Nanobody substitutions against 2-phosphoglycerate kinase

The target is 2-phosphoglycerate kinase from Candidatus Kaiserbacteria.

Target sequence: MYPNVQKYNKMWSQGKIDRPLVVLIGGYAGTGKSTLAKQLLDQFPFTNILQTAVLRAILRMFISREKNPFLYVHTYDLPIIDVGERTVSLYDRYRAQVEPIAMSINKIVEFAGTEKQQRIIEGAHVLPEFLHIEPSVIPVEIYLKVSDVDLHKRTIAGPTHNRTLSTRQFKTARAIHDQIIKDAKSMGKEVYEIDEAYSKAMRYIDISLERYFDLEIHLADFFGALADVYRIDTSEARGA

Starting nanobody, numbered sequentially rather than by an antibody scheme: EVQLVESGGGLVQAGGSLRLSCVASGITISDHYMAWYRQPPGNERDWVATIFTSGAKYADSVKGRFTVSRDNAKNTLYLQMNSLEPEDTATYYCWDFRGAIWGQGTLVTVSS

Predicted starting complex, target first:
Amino acid sequence: MYPNVQKYNKMWSQGKIDRPLVVLIGGYAGTGKSTLAKQLLDQFPFTNILQTAVLRAILRMFISREKNPFLYVHTYDLPIIDVGERTVSLYDRYRAQVEPIAMSINKIVEFAGTEKQQRIIEGAHVLPEFLHIEPSVIPVEIYLKVSDVDLHKRTIAGPTHNRTLSTRQFKTARAIHDQIIKDAKSMGKEVYEIDEAYSKAMRYIDISLERYFDLEIHLADFFGALADVYRIDTSEARGA
Amino acid sequence: EVQLVESGGGLVQAGGSLRLSCVASGITISDHYMAWYRQPPGNERDWVATIFTSGAKYADSVKGRFTVSRDNAKNTLYLQMNSLEPEDTATYYCWDFRGAIWGQGTLVTVSS
Repeated sequence: MYPNVQKYNKMWSQGKIDRPLVVLIGGYAGTGKSTLAKQLLDQFPFTNILQTAVLRAILRMFISREKNPFLYVHTYDLPIIDVGERTVSLYDRYRAQVEPIAMSINKIVEFAGTEKQQRIIEGAHVLPEFLHIEPSVIPVEIYLKVSDVDLHKRTIAGPTHNRTLSTRQFKTARAIHDQIIKDAKSMGKEVYEIDEAYSKAMRYIDISLERYFDLEIHLADFFGALADVYRIDTSEARGA
Repeated sequence: EVQLVESGGGLVQAGGSLRLSCVASGITISDHYMAWYRQPPGNERDWVATIFTSGAKYADSVKGRFTVSRDNAKNTLYLQMNSLEPEDTATYYCWDFRGAIWGQGTLVTVSS
């Protein structure tokens, strides 16, 4: 069903390929990111799932509330932050929360390439405008949405949290959700609904691996042709 | 106090070039991400480019024509715009994510 995934996994297990697959799953809370990530763990030798909320928690050890107050609230409370006389939009506030998290994401992906580790990273802080992915990995970006507002109200609360957002908090959540998806689409990224995510993600990963294999074949053919030219030159010298 | 001052805008014919500057004060630009955005007349603000600690990323509409850079000694972000098209007409803003602040903008008008 996914022949390039099967080929990649076989080659990886045999040590024949050392460019790690890195899957980045964006989209707002309640869009099914954690579910998709867990499903992908069954298909690939990822060591763990990195949730970007963990990065936000860690960064507060190094960046004070005075320097970046946006790191110190959940995204649905960004409007509460006192910015004084500055005119900033909701999404400007979100970008300010995301920036140091995105710097960390980019370094973690770079490290995955250096350490030859497949990784899966998921969170609302995965934004395409902030990702700067080195060629040492095979990157796959997937963004999840929930178009049905009533469904999103249920899924954002989560089955285990018993959390109810106020009307303002949910309005904030929908605004951020919609802008993430608008930006992802405008940058040509894959955007899927919660109920179709696994099958489309697996297909997109398979296609991404196919593109990687096609590139490797073309490079091997090019260098093979160069080697044949030199061998031909060397063989002619010997033939004397 | 954090301030961003954009300059270098003006009127230019299609095919021409401009270099925009964003001078920052109250912050040091060298260690994190900054961006350029633009607002065409009567439209919403659009992302143009982000500069990372090394490297940059560009919107498809400007890729290959625009280059973002910074001069750490002058604490200045630049946008080099080549092969300008009438669709590039906009007020251009630099953005500092830490301060969540926009500059006043600099108008670029590209005539046919």

All structures and binding effects described here are computed, and none has been measured.

Adding G55T to the binder is predicted to make binding far weaker. Binder Gly55, in CDR2, only grazes target His132, and with threonine there the nanobody has no reliable placement on the target. A branched side chain may crowd the loop or resist a backbone shape that glycine allows. The starting design remains the incumbent.

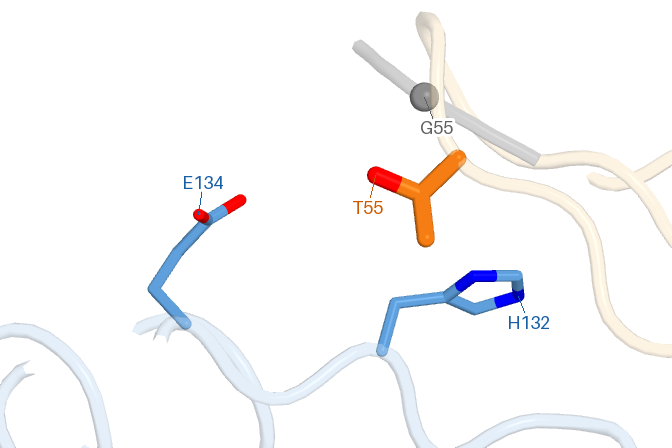
G55T beside target His132 and Glu134, with the old side chain in gray, the new one in orange and target residues in blue. Throughout, dashed lines are the polar contacts of just the one model drawn; the text counts only contacts that most of the models share.

The next candidate carries W95K, and its predicted binding improves greatly. Binder Trp95, in CDR3, rests against target Asp92, whereas lysine forms a salt bridge with it. A positive partner plausibly suits this carboxylate better than a bulky neutral ring, enough to outweigh the loss of the backbone hydrogen bond from binder Gly99 to target Arg86. This candidate becomes the incumbent.

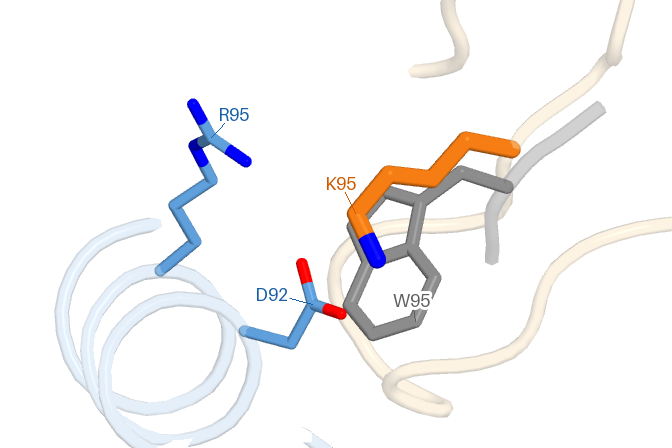
W95K with target Asp92 and Arg95.

H32Y and Y33F together in the binder are expected to lower affinity sharply. In CDR1, His32 only brushes target Glu99 and Met103. Binder Tyr33 lies against target Glu99, Ala102, Met103 and Phe130, hydrogen bonding to Asn106 and, through its backbone, to Glu99. The candidate yields no dependable complex. Losing the tyrosine hydroxyl is a plausible cause, but the substitutions cannot be judged separately. Neither is kept.

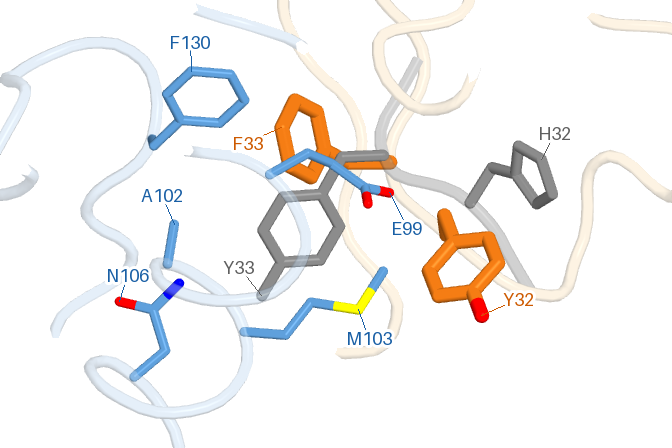
H32Y and Y33F laid onto the earlier design's pose, with target Glu99, Ala102, Met103, Asn106 and Phe130.

When F97Y goes into the binder, computed affinity rises substantially. Phe97, in the binder's CDR3, sits against target Arg95, Glu99 and Phe130. Tyrosine preserves that packing and also reaches target Glu129, touching it and hydrogen bonding to it. Binder Tyr37 regains its own hydrogen bond to Glu129, although binder Lys95 now lies near the like charge of target Arg95. The hydroxyl appears to add a polar anchor without sacrificing the ring's fit. The incumbent now carries W95K and F97Y.

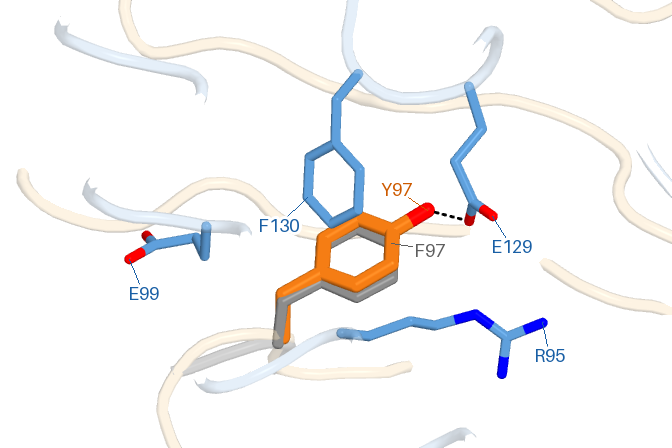
F97Y among target Arg95, Glu99, Glu129 and Phe130.

Flagging F52L with S54L: predicted to bind far more loosely than the incumbent. In the binder's CDR2, Phe52 covers target Phe130, Leu131 and His132, while the backbone of binder Ser54 hydrogen bonds to that histidine. With both leucines present, no convincing binding arrangement emerges. The missing ring, the added bulk at position 54 or both could be responsible. The pair is dropped.

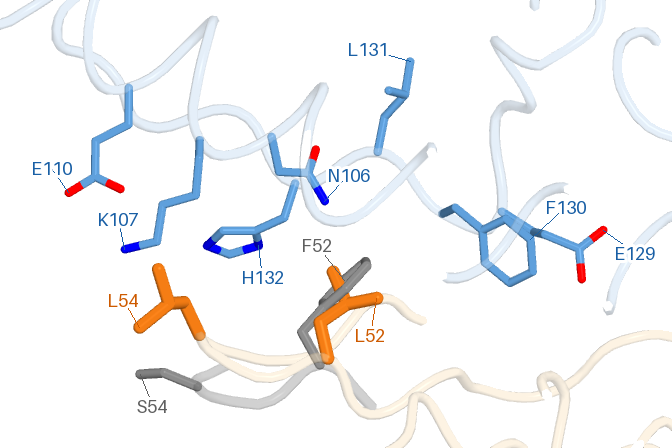
F52L and S54L with nearby target residues, including Phe130, Leu131 and His132.

Adding S54G alone is expected to weaken binding severely. Glycine retains the backbone hydrogen bond that serine makes to target His132, while far off in CDR3, binder Ala100 loses its packing against target Asp92. These contacts do not readily explain so large an effect, though glycine may make CDR2 too flexible. The binder keeps Ser54.

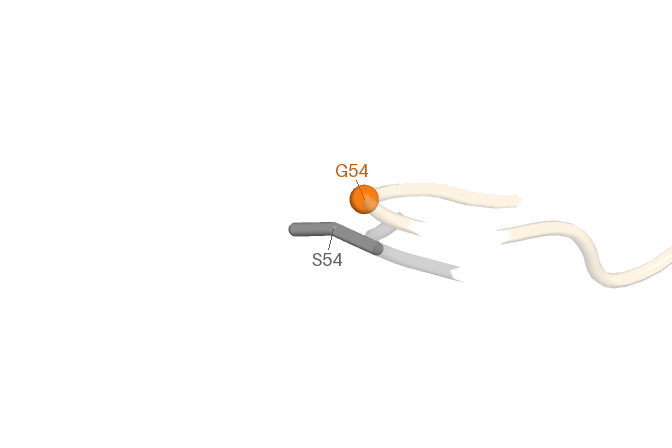
S54G, with no target residue close enough to be drawn.

For Y97L, the modelled consequence is much poorer binding. Binder Tyr97 packs among target Arg95, Glu99, Glu129 and Phe130 and hydrogen bonds to Glu129, while the leucine candidate cannot be placed with confidence. Since phenylalanine also lacks a hydroxyl yet supports a defined complex, the flat ring itself probably matters. Tyr97 stays.

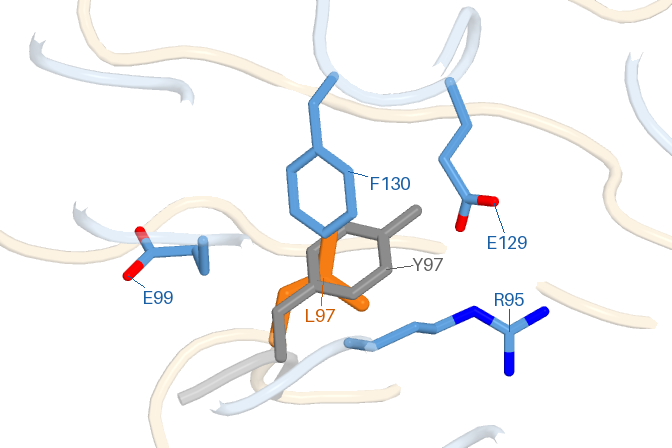
Y97L with target Arg95, Glu99, Glu129 and Phe130.

G55R in the binder is expected to cut affinity steeply. Where glycine hardly meets target His132, arginine makes a backbone hydrogen bond to it and lies against target Glu134 in a salt bridge. Binder Tyr33 and Thr50 gain packing against target His132, and Tyr33 bonds to the backbone of target Phe130. However, the backbone bond from binder Tyr33 to target Glu99 disappears, as do the contacts of binder Trp47 and Thr50 with target Glu129. The new interactions seem to come at the price of a better overall fit, and Gly55 is retained.

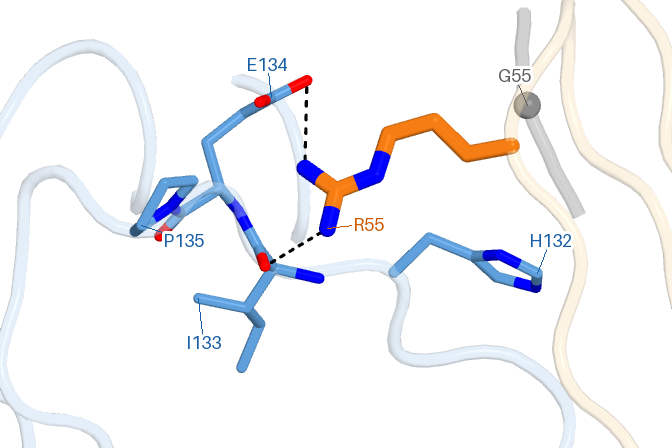
G55R beside target His132, Ile133, Glu134 and Pro135.

When I101Y goes into the binder, predicted affinity holds about level. Isoleucine and tyrosine at this CDR3 position both lean on target Arg86, and the ring and hydroxyl find no new partner. The position appears to accept either side chain, and the incumbent is unchanged.

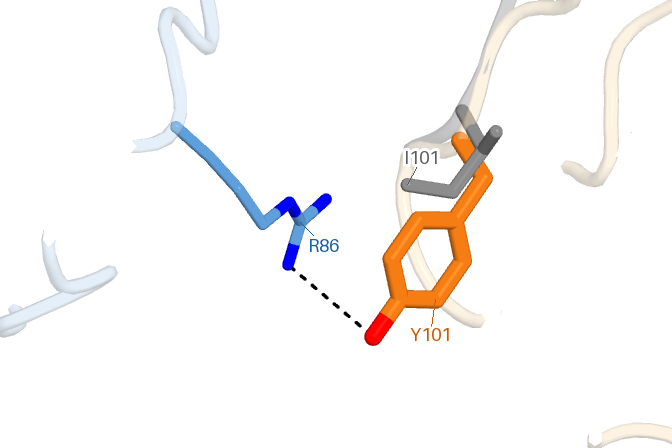
I101Y next to target Arg86.

Flagging D31Y: modelled as far looser than the incumbent. Binder Asp31, in CDR1, skims target Glu99 and Met103, and tyrosine skims only Met103. The larger changes are in CDR3, where binder Arg98 loses its packing and salt bridge with target Glu99, and binder Ile101 parts from target Arg86. Asp31 may help position that loop, or tyrosine may displace it. The substitution is discarded.

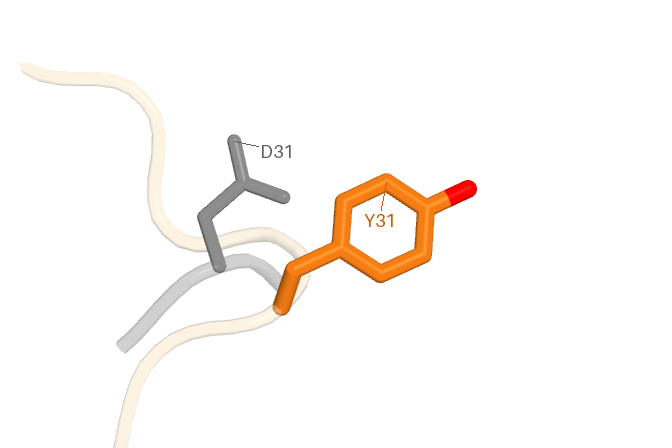
D31Y, with no target residue near enough to be shown.

Adding F52Y to the binder should, by prediction, make binding much weaker. Phenylalanine fits against target Phe130, Leu131 and His132, but tyrosine leaves the complex without a trustworthy geometry. The only chemical difference is a hydroxyl, which suggests that this site lacks either the room or a polar partner for it. Binder Phe52 stays.

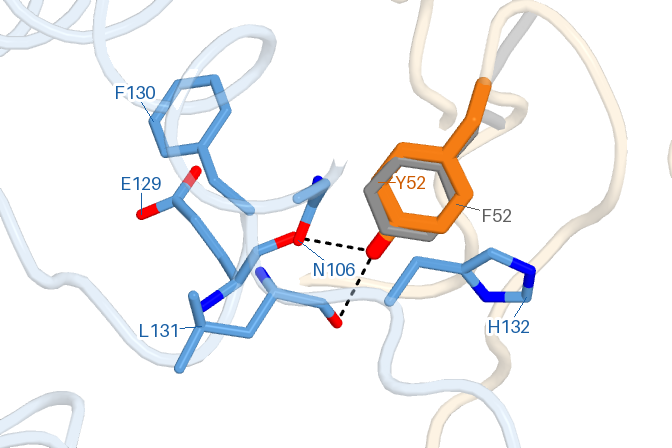
F52Y with target Asn106, Glu129, Phe130, Leu131 and His132.

In the case of Y33P, computed binding worsens drastically. No reliable complex is found, so the new contacts are unknown. Proline lacks the aromatic ring that spans target Glu99, Ala102, Met103 and Phe130 and the hydroxyl that can reach Asn106. It also restricts the backbone and removes its amide hydrogen. Any of these could contribute, and the incumbent keeps Tyr33.

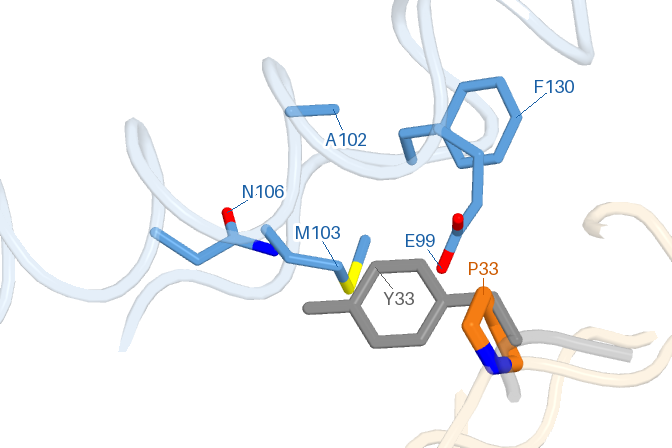
Y33P with target Glu99, Ala102, Met103, Asn106 and Phe130.

R98S in the binder is expected to lower affinity. Binder Arg98, in CDR3, lies along target Glu99 and forms a salt bridge with it, while serine makes only glancing contact with target Phe70, Ala96 and Glu99. Binder Tyr97 also loses its hydrogen bond and packing with target Glu129. The long cationic side chain may therefore both pair with the acid and steady its neighbor. Arg98 is retained.

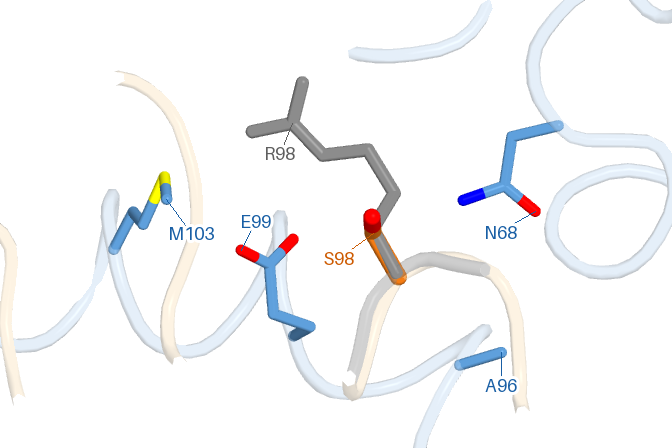
R98S near target Asn68, Ala96, Glu99 and Met103.

When R98Y goes into the binder, predicted affinity falls a long way. Tyrosine cannot reproduce the salt bridge to target Glu99, and the candidate settles into no clear bound position. Serine also removes the charge but does less harm, so the rigid ring may add a problem of shape. The incumbent stands.

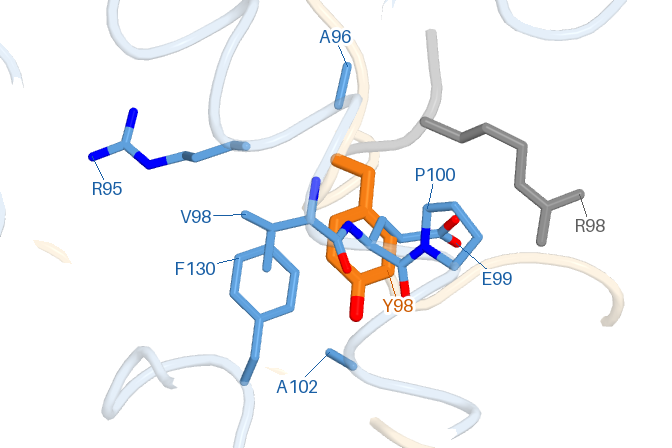
R98Y laid onto the earlier design's pose, with target residues including Arg95, Ala96, Glu99 and Phe130.

Flagging T50Y: expected to bind much more loosely than the incumbent. Binder Thr50, in CDR2, hydrogen bonds to the backbone of target Glu129, and with tyrosine the placement of the nanobody becomes uncertain. Both side chains carry a hydroxyl, but tyrosine holds it much farther out and is probably too large for this close approach. Thr50 stays.

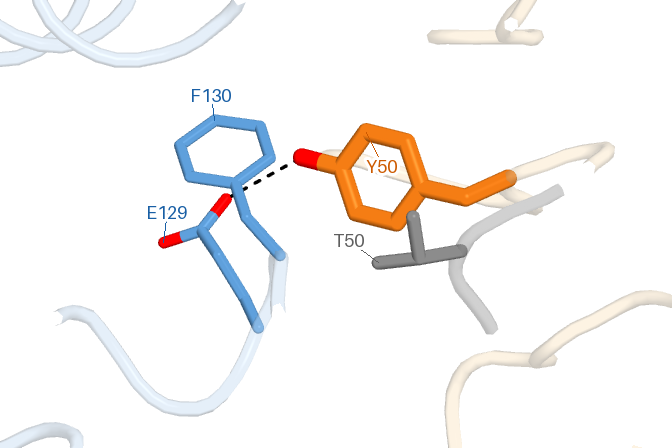
T50Y beside target Glu129 and Phe130.

Adding Y58A and G99S to the binder is predicted to make binding tighter. Position 58, in CDR2, has no persistent target contact as either tyrosine or alanine. In CDR3, the incumbent's Gly99 again has its backbone hydrogen bond to target Arg86, and serine preserves it. Binder Lys57 is no longer close to the like charge of target Lys189. Reduced repulsion or a stiffer CDR3 could explain the gain, but neither substitution can be credited alone. Both pass into the new incumbent.

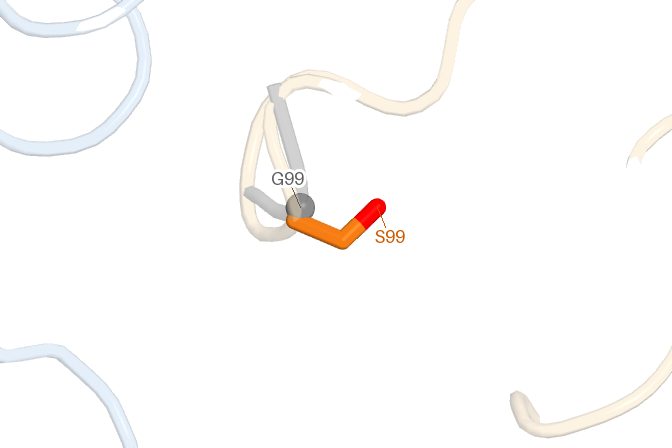
G99S, with no target residue within drawing range.

With Y97D, modelled binding deteriorates greatly. Aspartate forms a salt bridge with target Arg95 and still touches target Glu99 and Phe130, but gives up the tyrosine's hold on target Glu129. Binder Tyr37 and Trp47 also lose their contacts with that glutamate, and binder Tyr33 leaves target Ala102, while binder Ile101 picks up target Val83. The new charge pair apparently cannot replace the ring and the network around Glu129. Tyr97 is kept.

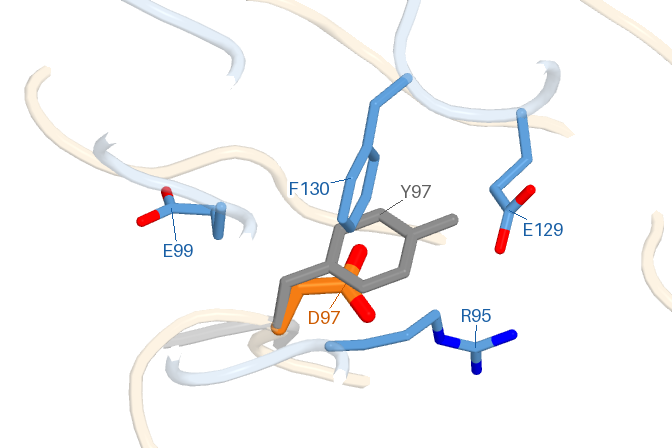
Y97D among target Arg95, Glu99, Glu129 and Phe130.

The best design overall carries Y58A, W95K, F97Y and G99S. Its interface is modelled with confidence, and it is predicted to bind far better than the starting nanobody.

Final sequence: EVQLVESGGGLVQAGGSLRLSCVASGITISDHYMAWYRQPPGNERDWVATIFTSGAKAADSVKGRFTVSRDNAKNTLYLQMNSLEPEDTATYYCKDYRSAIWGQGTLVTVSS

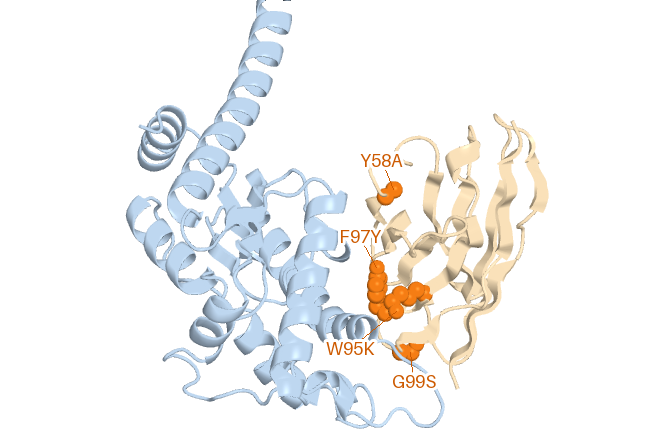
The whole final complex, with the target in pale blue, the binder in pale orange and the side chains that differ from the start as orange spheres.

The predictions favor a CDR3 that complements the target's acidic residues: binder Lys95 for target Asp92, binder Arg98 for target Glu99, and binder Tyr97, whose ring meets target Phe130 while its hydroxyl reaches Glu129. In the other loops they favor tyrosine at binder position 33, across the target helix from Glu99 to Asn106, a small hydrogen-bonding threonine at 50, and phenylalanine at 52 against target Phe130 to His132. Binder Ala58 and Ser99 are favored as a pair, and position 101 accepts isoleucine or tyrosine.

Other binder residues support the modelled interface but are untested. In the framework, Tyr37 bonds to target Arg95 and Glu129, Glu44 pairs with target Lys182, Trp47 meets target Glu129 and Met187, and Trp102 bonds to target Asp92. Binder Lys57 bonds to the target backbone at Pro128 and Leu131.

The predictions disfavor removing the binder's ring at 97 or charge at 98, placing proline at 33, and introducing tyrosine at 31, 50 or 52. They also favor leaving binder Ser54 and Gly55 alone, modest as their contacts look. A new salt bridge is favored only where the existing fit around target Glu99 and Glu129 survives.